The target is a Trm112 family protein from Candidatus Helarchaeota archaeon.

Target sequence: MKPLLLDILACPICKYYPLKLYILKWETPESKFSKILEAFHNSDLNYLKKATKIRRGKDRIDDGVVIDKNETVLIRDEMVRKKSNIITYFEEVEPKLENFTVIEDFTDETYSSCLNLIKTDIVKHILTTKTNIKDKKITGITMATQNQILNDIISDIYLLNWFFQFSEIEEGVIFCEKCKRWYPIIETIPQMLPDDLREDNEIDFLKRWESKLPTTIIGEGKPYNLEIK

Starting binder sequence: MGRLRIEGYSVRPLSEDGRLVVYTFDYIFDGNEGLIVLYYEDDELVDWEVYRYDEERDEYVLLPRDSPEAQEIIEQLLRVYAYLRRLR

A model of the two together, with the target as the first chain:
């Protein structure tokens, strides 16, 4: 499952959204996490751009993040798909950043450091930048200032797009806080099934991940749990 | 049997009142890329289409609705994505 799919998922029973996501295992290899984080810390924009390219057909490769610099800086990516000036981009991306508040990564630090960096540094950096320009019109911001803002956040934009669109979760839990139902992600596929289609092997899933998952799932989750205090 | 993997999505209202909505999913199934299109009216699925990407033609080709591949793809999508959030 790609994290971006949280944008469109709701509880199949009570229709509640947003759902919580608990990441237990990545399909994306450790080497890809290490490379993307190294590129981010070194501001290696060539690698970051390459890592977020979308392949279409035999000879077509499109950029996932597109920047135009004519009369104003314009940004289009997979979070904000309409080409937008920097003020509009920050307004449109902010609700997408709220998705990170409902994601927890319970994997080893070599993987989970990516989401931790996003939640502790990048989200705050983008929201602080938005606040600093919130009351300004695009016509009141010089191209030089727009380029400086872009240069300060461009690596952030690449890493966010990579995490949302180019990382793949192998195992996890999707959880509805309203009805307390949990749904496993197994072999990259979320199993958002009604109660009568849930299978006994899901108890084995809970037992396998008991040490990682919160008591709200393990002890109190629906339709099944381990009844552990 | 192949496993359906969703690579991306888009949502587009077809009517000004938001009663008609189209979801499009980019998929991989058995190493083949394609598109799934879901047509919703009043939050009910009223039609669907499954396309496979043809690399030689550089185009998406509609799979016959009664084909085993189209039926397996749509079954896996609807089984694992039983309810889509309203994005209208």
């Amino acid at each position: 499952m790609k994290p971006l799919l949280l944008d469109i998922l709701a509880c199949p029973i009570c229709k509640y959204y947003p759902l919580k996501l608990y990441i237990l295992k990545w399909e994306t290899p450790e080497s890809k996490f290490s490379k993307i984080l190294e590129a981010f810390h070194n501001s290696d924009l060539n690698y970051l751009k390459k890592a977020t390219k979308i392949r279409r057909g035999k000879d077509r490769i499109d950029d996932g993040v597109v920047i135009d610099k004519n009369e104003t800086v314009l940004i289009r990516d997979e979070m904000v798909r309409k080409k937008s000036n920097i003020i509009t981009y920050f307004e449109e991306v902010e609700p997408k950043l709220e998705n990170f508040t409902v994601i927890e990564d319970f994997t080893d630090e070599t993987y989970s450091s990516c989401l931790n960096l996003i939640k502790t540094d990048i989200v705050k950096h983008i929201l602080t930048t938005k606040t600093n320009i919130k009351d300004k019109k695009i016509t009141g911001i010089t191209m030089a200032t727009q380029n400086q803002i872009l240069n300060d956040i461009i690596s952030d934009i690449y890493l966010l797009n990579w995490f949302f669109q180019f990382s793949e979760i192998e195992e996890g839990v999707i959880f509805c806080e309203k009805c307390k139902r949990w749904y496993p992600i197994i072999e990259t596929i979320p199993q958002m099934l009604p109660d009568d289609l849930r299978e006994d092997n899901e108890i084995d899933f809970l037992k396998r991940w008991e040490s990682k998952l919160p008591t709200t799932i393990i002890g109190e989750g629906k339709p099944y749990n381990l009844e552990i205090k | 049997m192949g496993r359906l993997r969703i690579e991306g999505y888009s949502v587009r209202p077809l009517s000004e009142d938001g009663r008609l909505v189209v979801y499009t999913f980019d998929y991989i199934f058995d190493g083949n890329e394609g598109l799934i299109v879901l047509y919703y009216e009043d939050d009910e699925l009223v039609d669907w289409e499954v396309y496979r990407y043809d690399e030689e033609r550089d185009e998406y080709v509609l799979l016959p609705r009664d084909s085993p591949e189209a039926q397996e793809i749509i079954e896996q999508l609807l089984r694992v994505y039983a309810y889509l959030r309203r994005l209208r």

All structures and binding effects here are computational predictions, with no experimental measurements behind them.

Q: Are the binder substitutions Tyr9His, Tyr53Gln, Val80Met and Arg85Tyr predicted to compromise binding?

A: Yes, predicted binding weakens, so the starting design remains the incumbent. In that design, binder Tyr9 and Arg85 both grip target Asp7 and Ile8, Val80 rests against target Ile189 and Pro190, and Tyr53 meets target Gly57. The variant cannot be placed reliably, leaving the damaging substitution unknown.

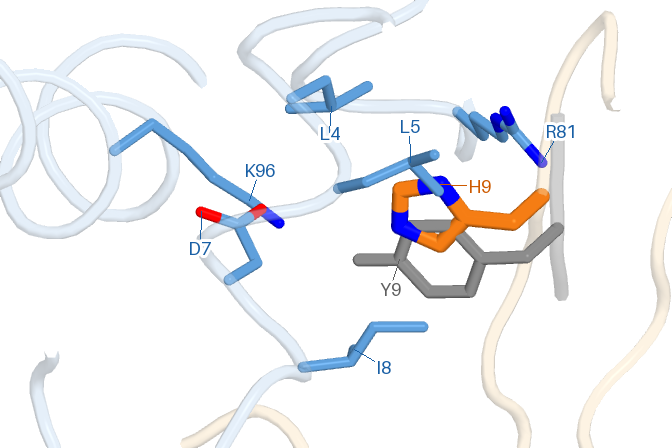
Tyr9His is shown with the old side chain gray, the new one orange, and target residues including Leu4, Asp7 and Ile8 blue. These views use one predicted model apiece and draw its polar contacts as dashes; the text goes by what most predictions agree on, which may be fewer bonds.

Q: Is the variant with Arg5His, Phe25Lys, Tyr83Phe and Arg85Leu predicted to be better, worse or tied?

A: Far worse, with no dependable bound structure. Binder Arg5 originally forms a salt bridge with target Glu27, Phe25 and Arg85 touch target Ile8, and Tyr83 lies against target Ala10, Pro12 and Lys15. Putting a charged lysine beside hydrophobic Ile8 is one plausible cost among several.

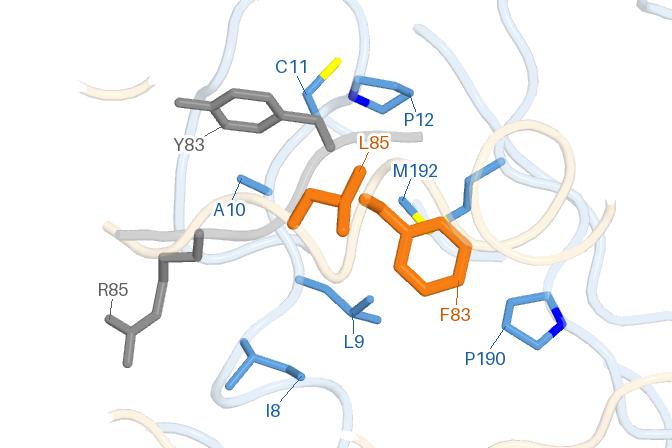
Tyr83Phe and Arg85Leu are shown with target Ile8, Ala10 and Pro12.

Q: What impact do Arg3Ile and Leu20Glu have on predicted binding strength?

A: It decreases. Isoleucine cannot reproduce the salt bridge from binder Arg3 to target Glu187. Binder Leu20 has no stable target contact, though glutamate there might unsettle its strand. The variant's placement is too uncertain to confirm either idea.

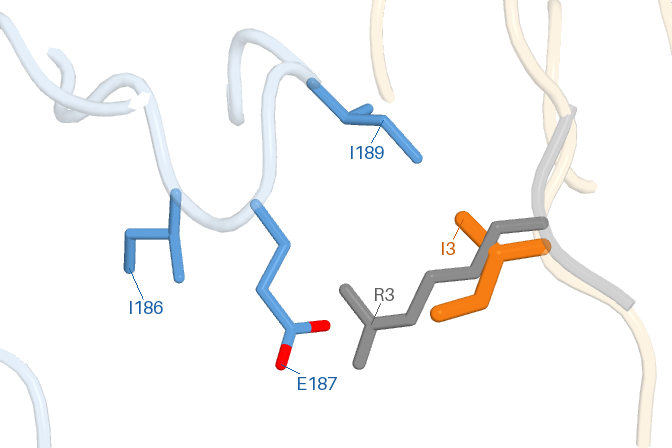
Arg3Ile is shown with target Ile186, Glu187 and Ile189.

Q: Where is the variant with Arg5Lys and Ile6Gln predicted to land relative to the incumbent?

A: Far below it, and without a trustworthy pose. Lysine keeps the charge that pairs with target Glu27, whereas glutamine makes a hydrophobic contact with target Leu5 polar. That makes Ile6Gln the likelier culprit, although it is not tested alone.

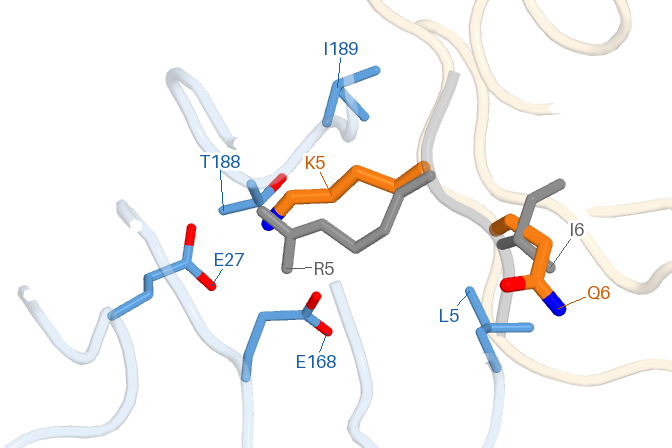
Arg5Lys and Ile6Gln are overlaid on the earlier pose, near target Leu5, Glu27 and Glu168.

Q: Is Tyr81Phe expected to compromise binding?

A: No, it strengthens predicted binding and gives a new incumbent. On the binder's helix, Tyr81 touches target Leu5, Leu9 and Pro190, while Phe81 touches Leu5, Ile8 and Leu9. Removing the hydroxyl probably suits this greasy patch, where a polar group is costly to bury.

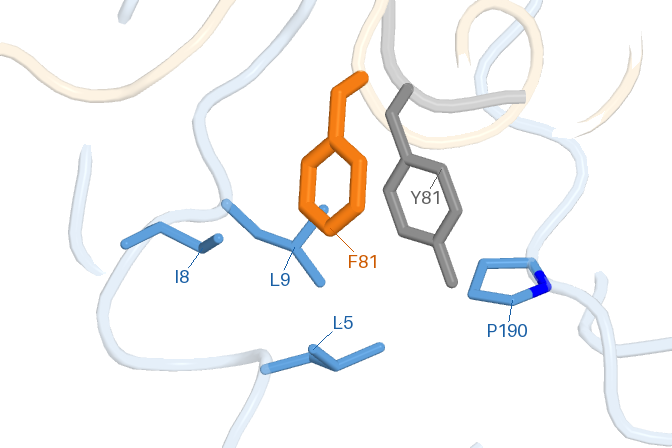
Tyr81Phe is shown with target Leu5, Ile8, Leu9 and Pro190.

Q: Better, worse or tie: what is the prediction for Leu4Tyr, Tyr53Thr, Arg85Trp and Leu87Lys?

A: Roughly a tie, so the incumbent stays. Binder Tyr4 gains a backbone hydrogen bond to target Thr188 and fuller contact with Ile189, and Trp85 preserves the backbone bond to target Ile8. However, binder positions 3, 53 and 87 lose contacts, so gains and losses may cancel.

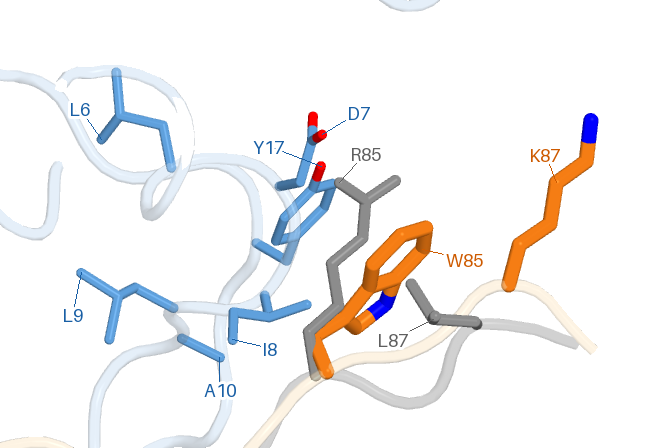
Arg85Trp and Leu87Lys are shown with target Ile8, Ala10 and Tyr17.

Q: How do Glu7Trp and Glu55Trp affect computed binding strength?

A: It decreases sharply, and no reliable pose emerges. In the incumbent, binder Glu7 forms a salt bridge with target Lys2, and Glu55 lies against target Lys58. Bulky, neutral tryptophans probably make poor partners for these positive charges.

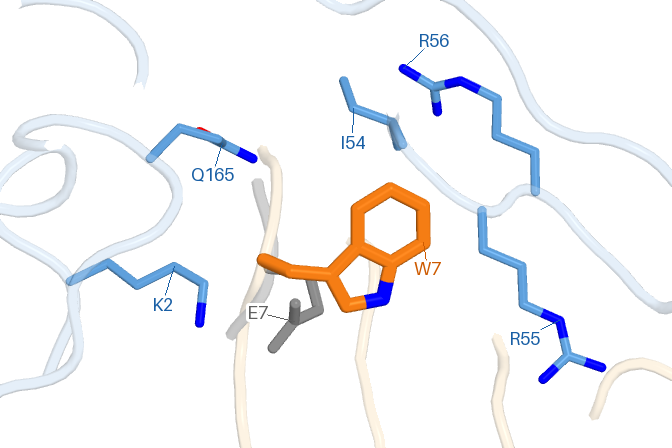
Glu7Trp is overlaid on the earlier pose, near target Lys2 and Gln165.

Q: Where do Gly2Ser and Val80Gly put predicted binding relative to the incumbent?

A: Far above it, and both are carried forward. Binder Val80 leans on target Pro190, whereas Gly80 makes a backbone-to-backbone hydrogen bond with it. Neighbouring binder Arg79 gains a hydrogen bond to target Gln191 and a salt bridge with Glu199. Removing the side chain seems to let the helix approach more closely. Binder position 2 has no lasting contact before or after, but its contribution cannot be separated.

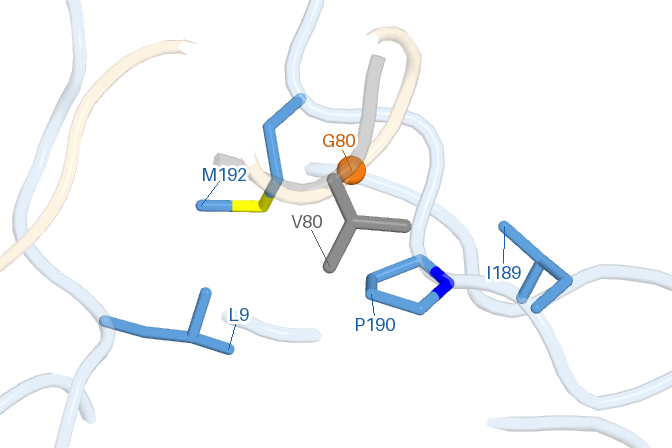
Val80Gly is shown with target Ile189, Pro190 and Met192.

Q: Do Gly80Phe and Tyr83Phe compromise modelled binding?

A: Yes, severely. Binder Phe80 reaches target Met1, Leu5, Ile189 and Pro190, but gives up the backbone bond. Binder Arg79 loses target Gln191 and Leu193, and position 83 loses target Pro12. The ring at 80 may act as a wedge, adding contacts while displacing better ones.

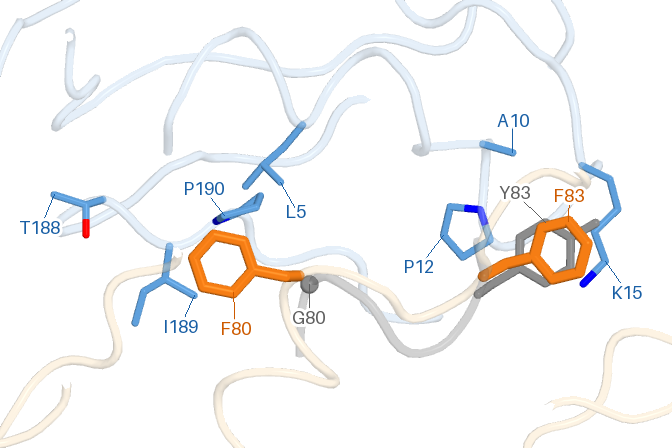
Gly80Phe and Tyr83Phe are shown with target Leu5, Pro12 and Pro190.

Q: Do Ile6Tyr, Phe25Tyr, Glu55Ser and Arg79Gln earn a prediction of better, worse or tie?

A: Far worse, with the binder's placement unresolved. Glutamine cannot keep binder Arg79's salt bridge to target Glu199, and the tyrosines add hydroxyls where binder Ile6 and Phe25 meet target Leu5 and Ile8. Serine also removes the negative charge beside target Lys58. Any of these could contribute.

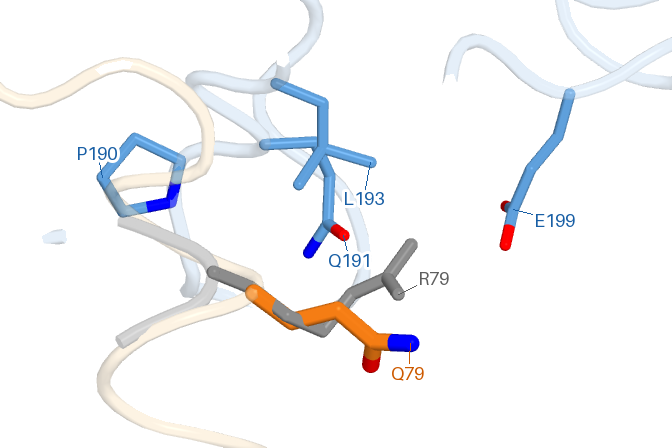
Arg79Gln is overlaid on the earlier pose, near target Gln191, Leu193 and Glu199.

Q: What do Leu4Phe, Ser10Asp, Arg12Glu and Tyr53Leu do to predicted binding strength?

A: It increases, and all four join the incumbent. Where binder Leu4 only grazes the target, Phe4 settles against Ile189 and makes a backbone hydrogen bond to Thr188. Binder Asp10 adds a salt bridge with target Arg81, and Ser2 now hydrogen-bonds to target Glu27. These gains plausibly share the credit, since binder Glu12 makes no stable contact and Leu53 only brushes target Gly57.

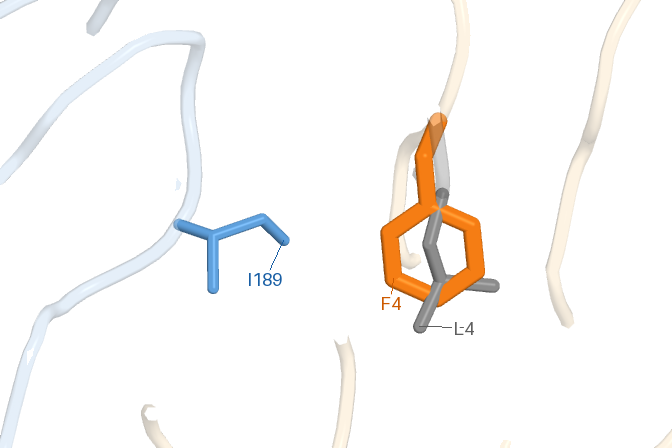
Leu4Phe is shown with target Ile189.

Q: Where should the variant with Tyr9His and Phe81Ala land against the incumbent?

A: Far below it in predicted binding. Binder His9 retains tyrosine's contacts with target Leu4, Ile8 and Arg81, but Ala81 no longer reaches target Leu5, Ile8, Leu9 or Pro190. Vacating that hydrophobic patch is probably the larger cost.

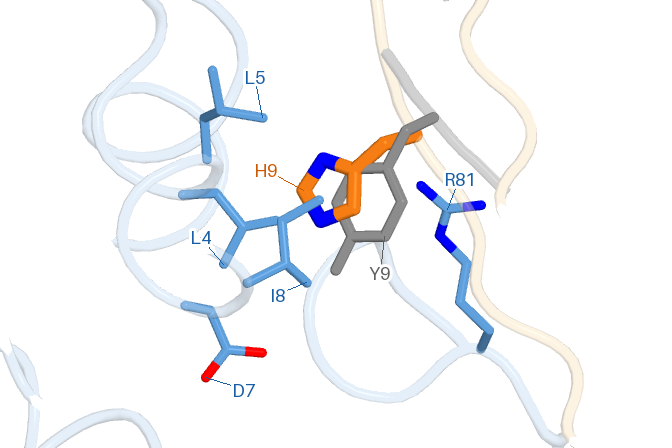
Tyr9His is shown with target Leu4, Ile8 and Arg81.

Q: Does Tyr60Gln compromise predicted binding?

A: No, it is about the same, and the incumbent is kept. Binder Tyr60 only skims target Arg56, and Gln60 has no persistent contact, so there seems to be little to lose here.

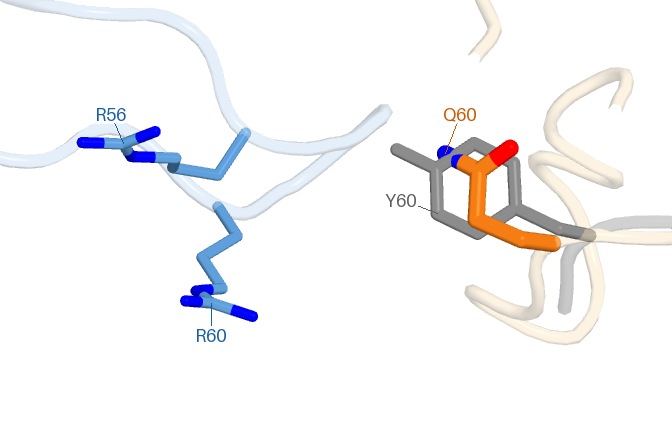
Tyr60Gln is shown with target Arg56 and Arg60.

Q: Which prediction fits Phe4Tyr, Ile6Phe, Arg85Met and Arg86Ala: better, worse or tie?

A: Far worse. Binder Phe6 touches target Ile189, abandoning isoleucine's contact with target Leu5 and its backbone bond to Lys2. Binder Met85 lacks arginine's hydrogen bond to the backbone of target Asp7. These losses are the likeliest causes, since binder Tyr4 keeps the existing contacts and position 86 has no stable ones.

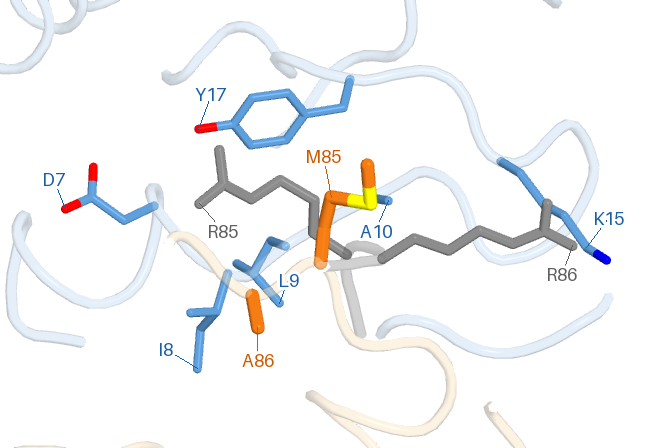
Arg85Met and Arg86Ala are shown with target Asp7, Ile8 and Tyr17.

Q: How does modelled binding strength respond to Phe25Arg and Glu33Ser?

A: It drops steeply. Binder position 25 loses its contact with target Ile8, and position 33 loses its hydrogen bond to the backbone of target Gly57. Together with the lysine and tyrosine variants, this suggests that position 25 needs a nonpolar side chain, though no trial isolates it.

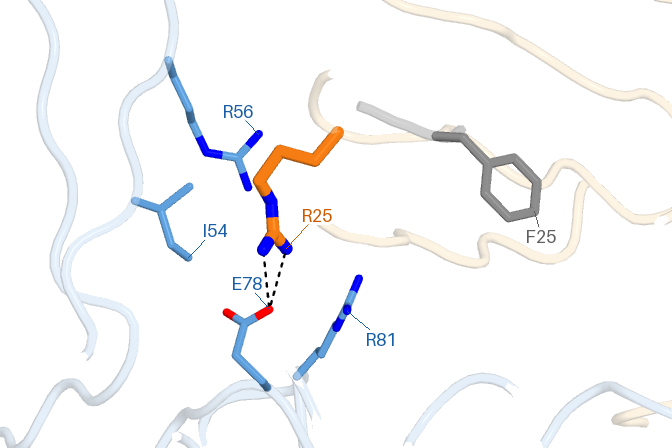
Phe25Arg is shown with the old binder overlaid on the new pose, near target Ile54, Arg56, Glu78 and Arg81.

Q: Where do Phe4Asn and Leu53Met leave predicted binding relative to the incumbent?

A: Below it, so neither is kept. Binder Asn4 holds the backbone bond to target Thr188 but loses the packing against Ile189, while Met53, like leucine, hardly reaches target Gly57. The hydrophobic ring at position 4 therefore seems to add something beyond the backbone bond.

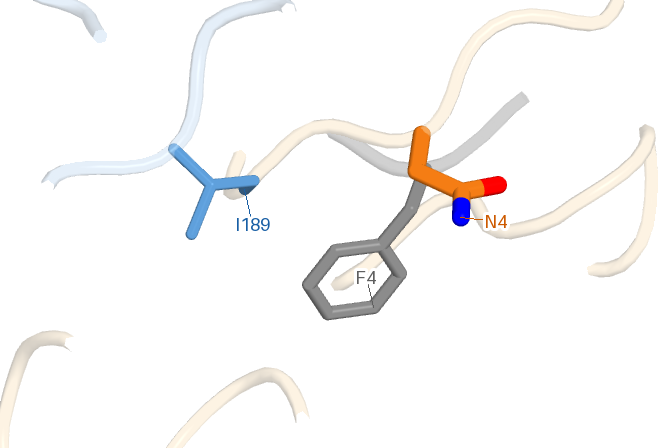
Phe4Asn is shown with target Ile189.

The best design overall carries Gly2Ser, Leu4Phe, Ser10Asp, Arg12Glu, Tyr53Leu, Val80Gly and Tyr81Phe, and is predicted to bind far better than the start.

Final binder sequence: MSRFRIEGYDVEPLSEDGRLVVYTFDYIFDGNEGLIVLYYEDDELVDWEVYRLDEERDEYVLLPRDSPEAQEIIEQLLRGFAYLRRLR

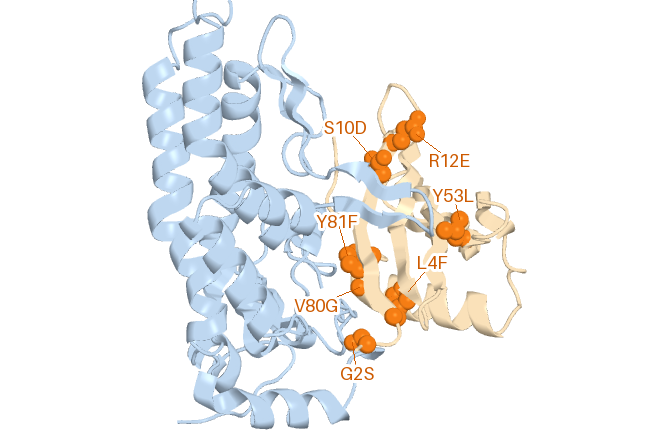
The final complex is shown with the target pale blue, the binder pale orange, and side chains that differ from the start as orange spheres.

The predictions favor a binder that covers target Leu5, Ile8 and Leu9 with well-fitted nonpolar side chains: isoleucine at binder position 6 and phenylalanine at 25 and 81. They also favor an aromatic ring at position 4 against target Ile189, and glycine at 80, whose backbone bonds to target Pro190. Of these preferences, only phenylalanine over tyrosine at 81 rests on a lone substitution.

Around that core, the favored design pairs binder Arg5, Glu7, Asp10 and Arg79 with target Glu27, Lys2, Arg81 and Glu199, respectively. Binder Tyr9 and Arg85 lie against target Ile8, and Tyr83 covers the target loop around Pro12. The predictions argue against bulk at binder position 80, polar or aromatic replacements at 6, polar groups at 25, small side chains at 4 or 81, and removing the charges that pair with the target.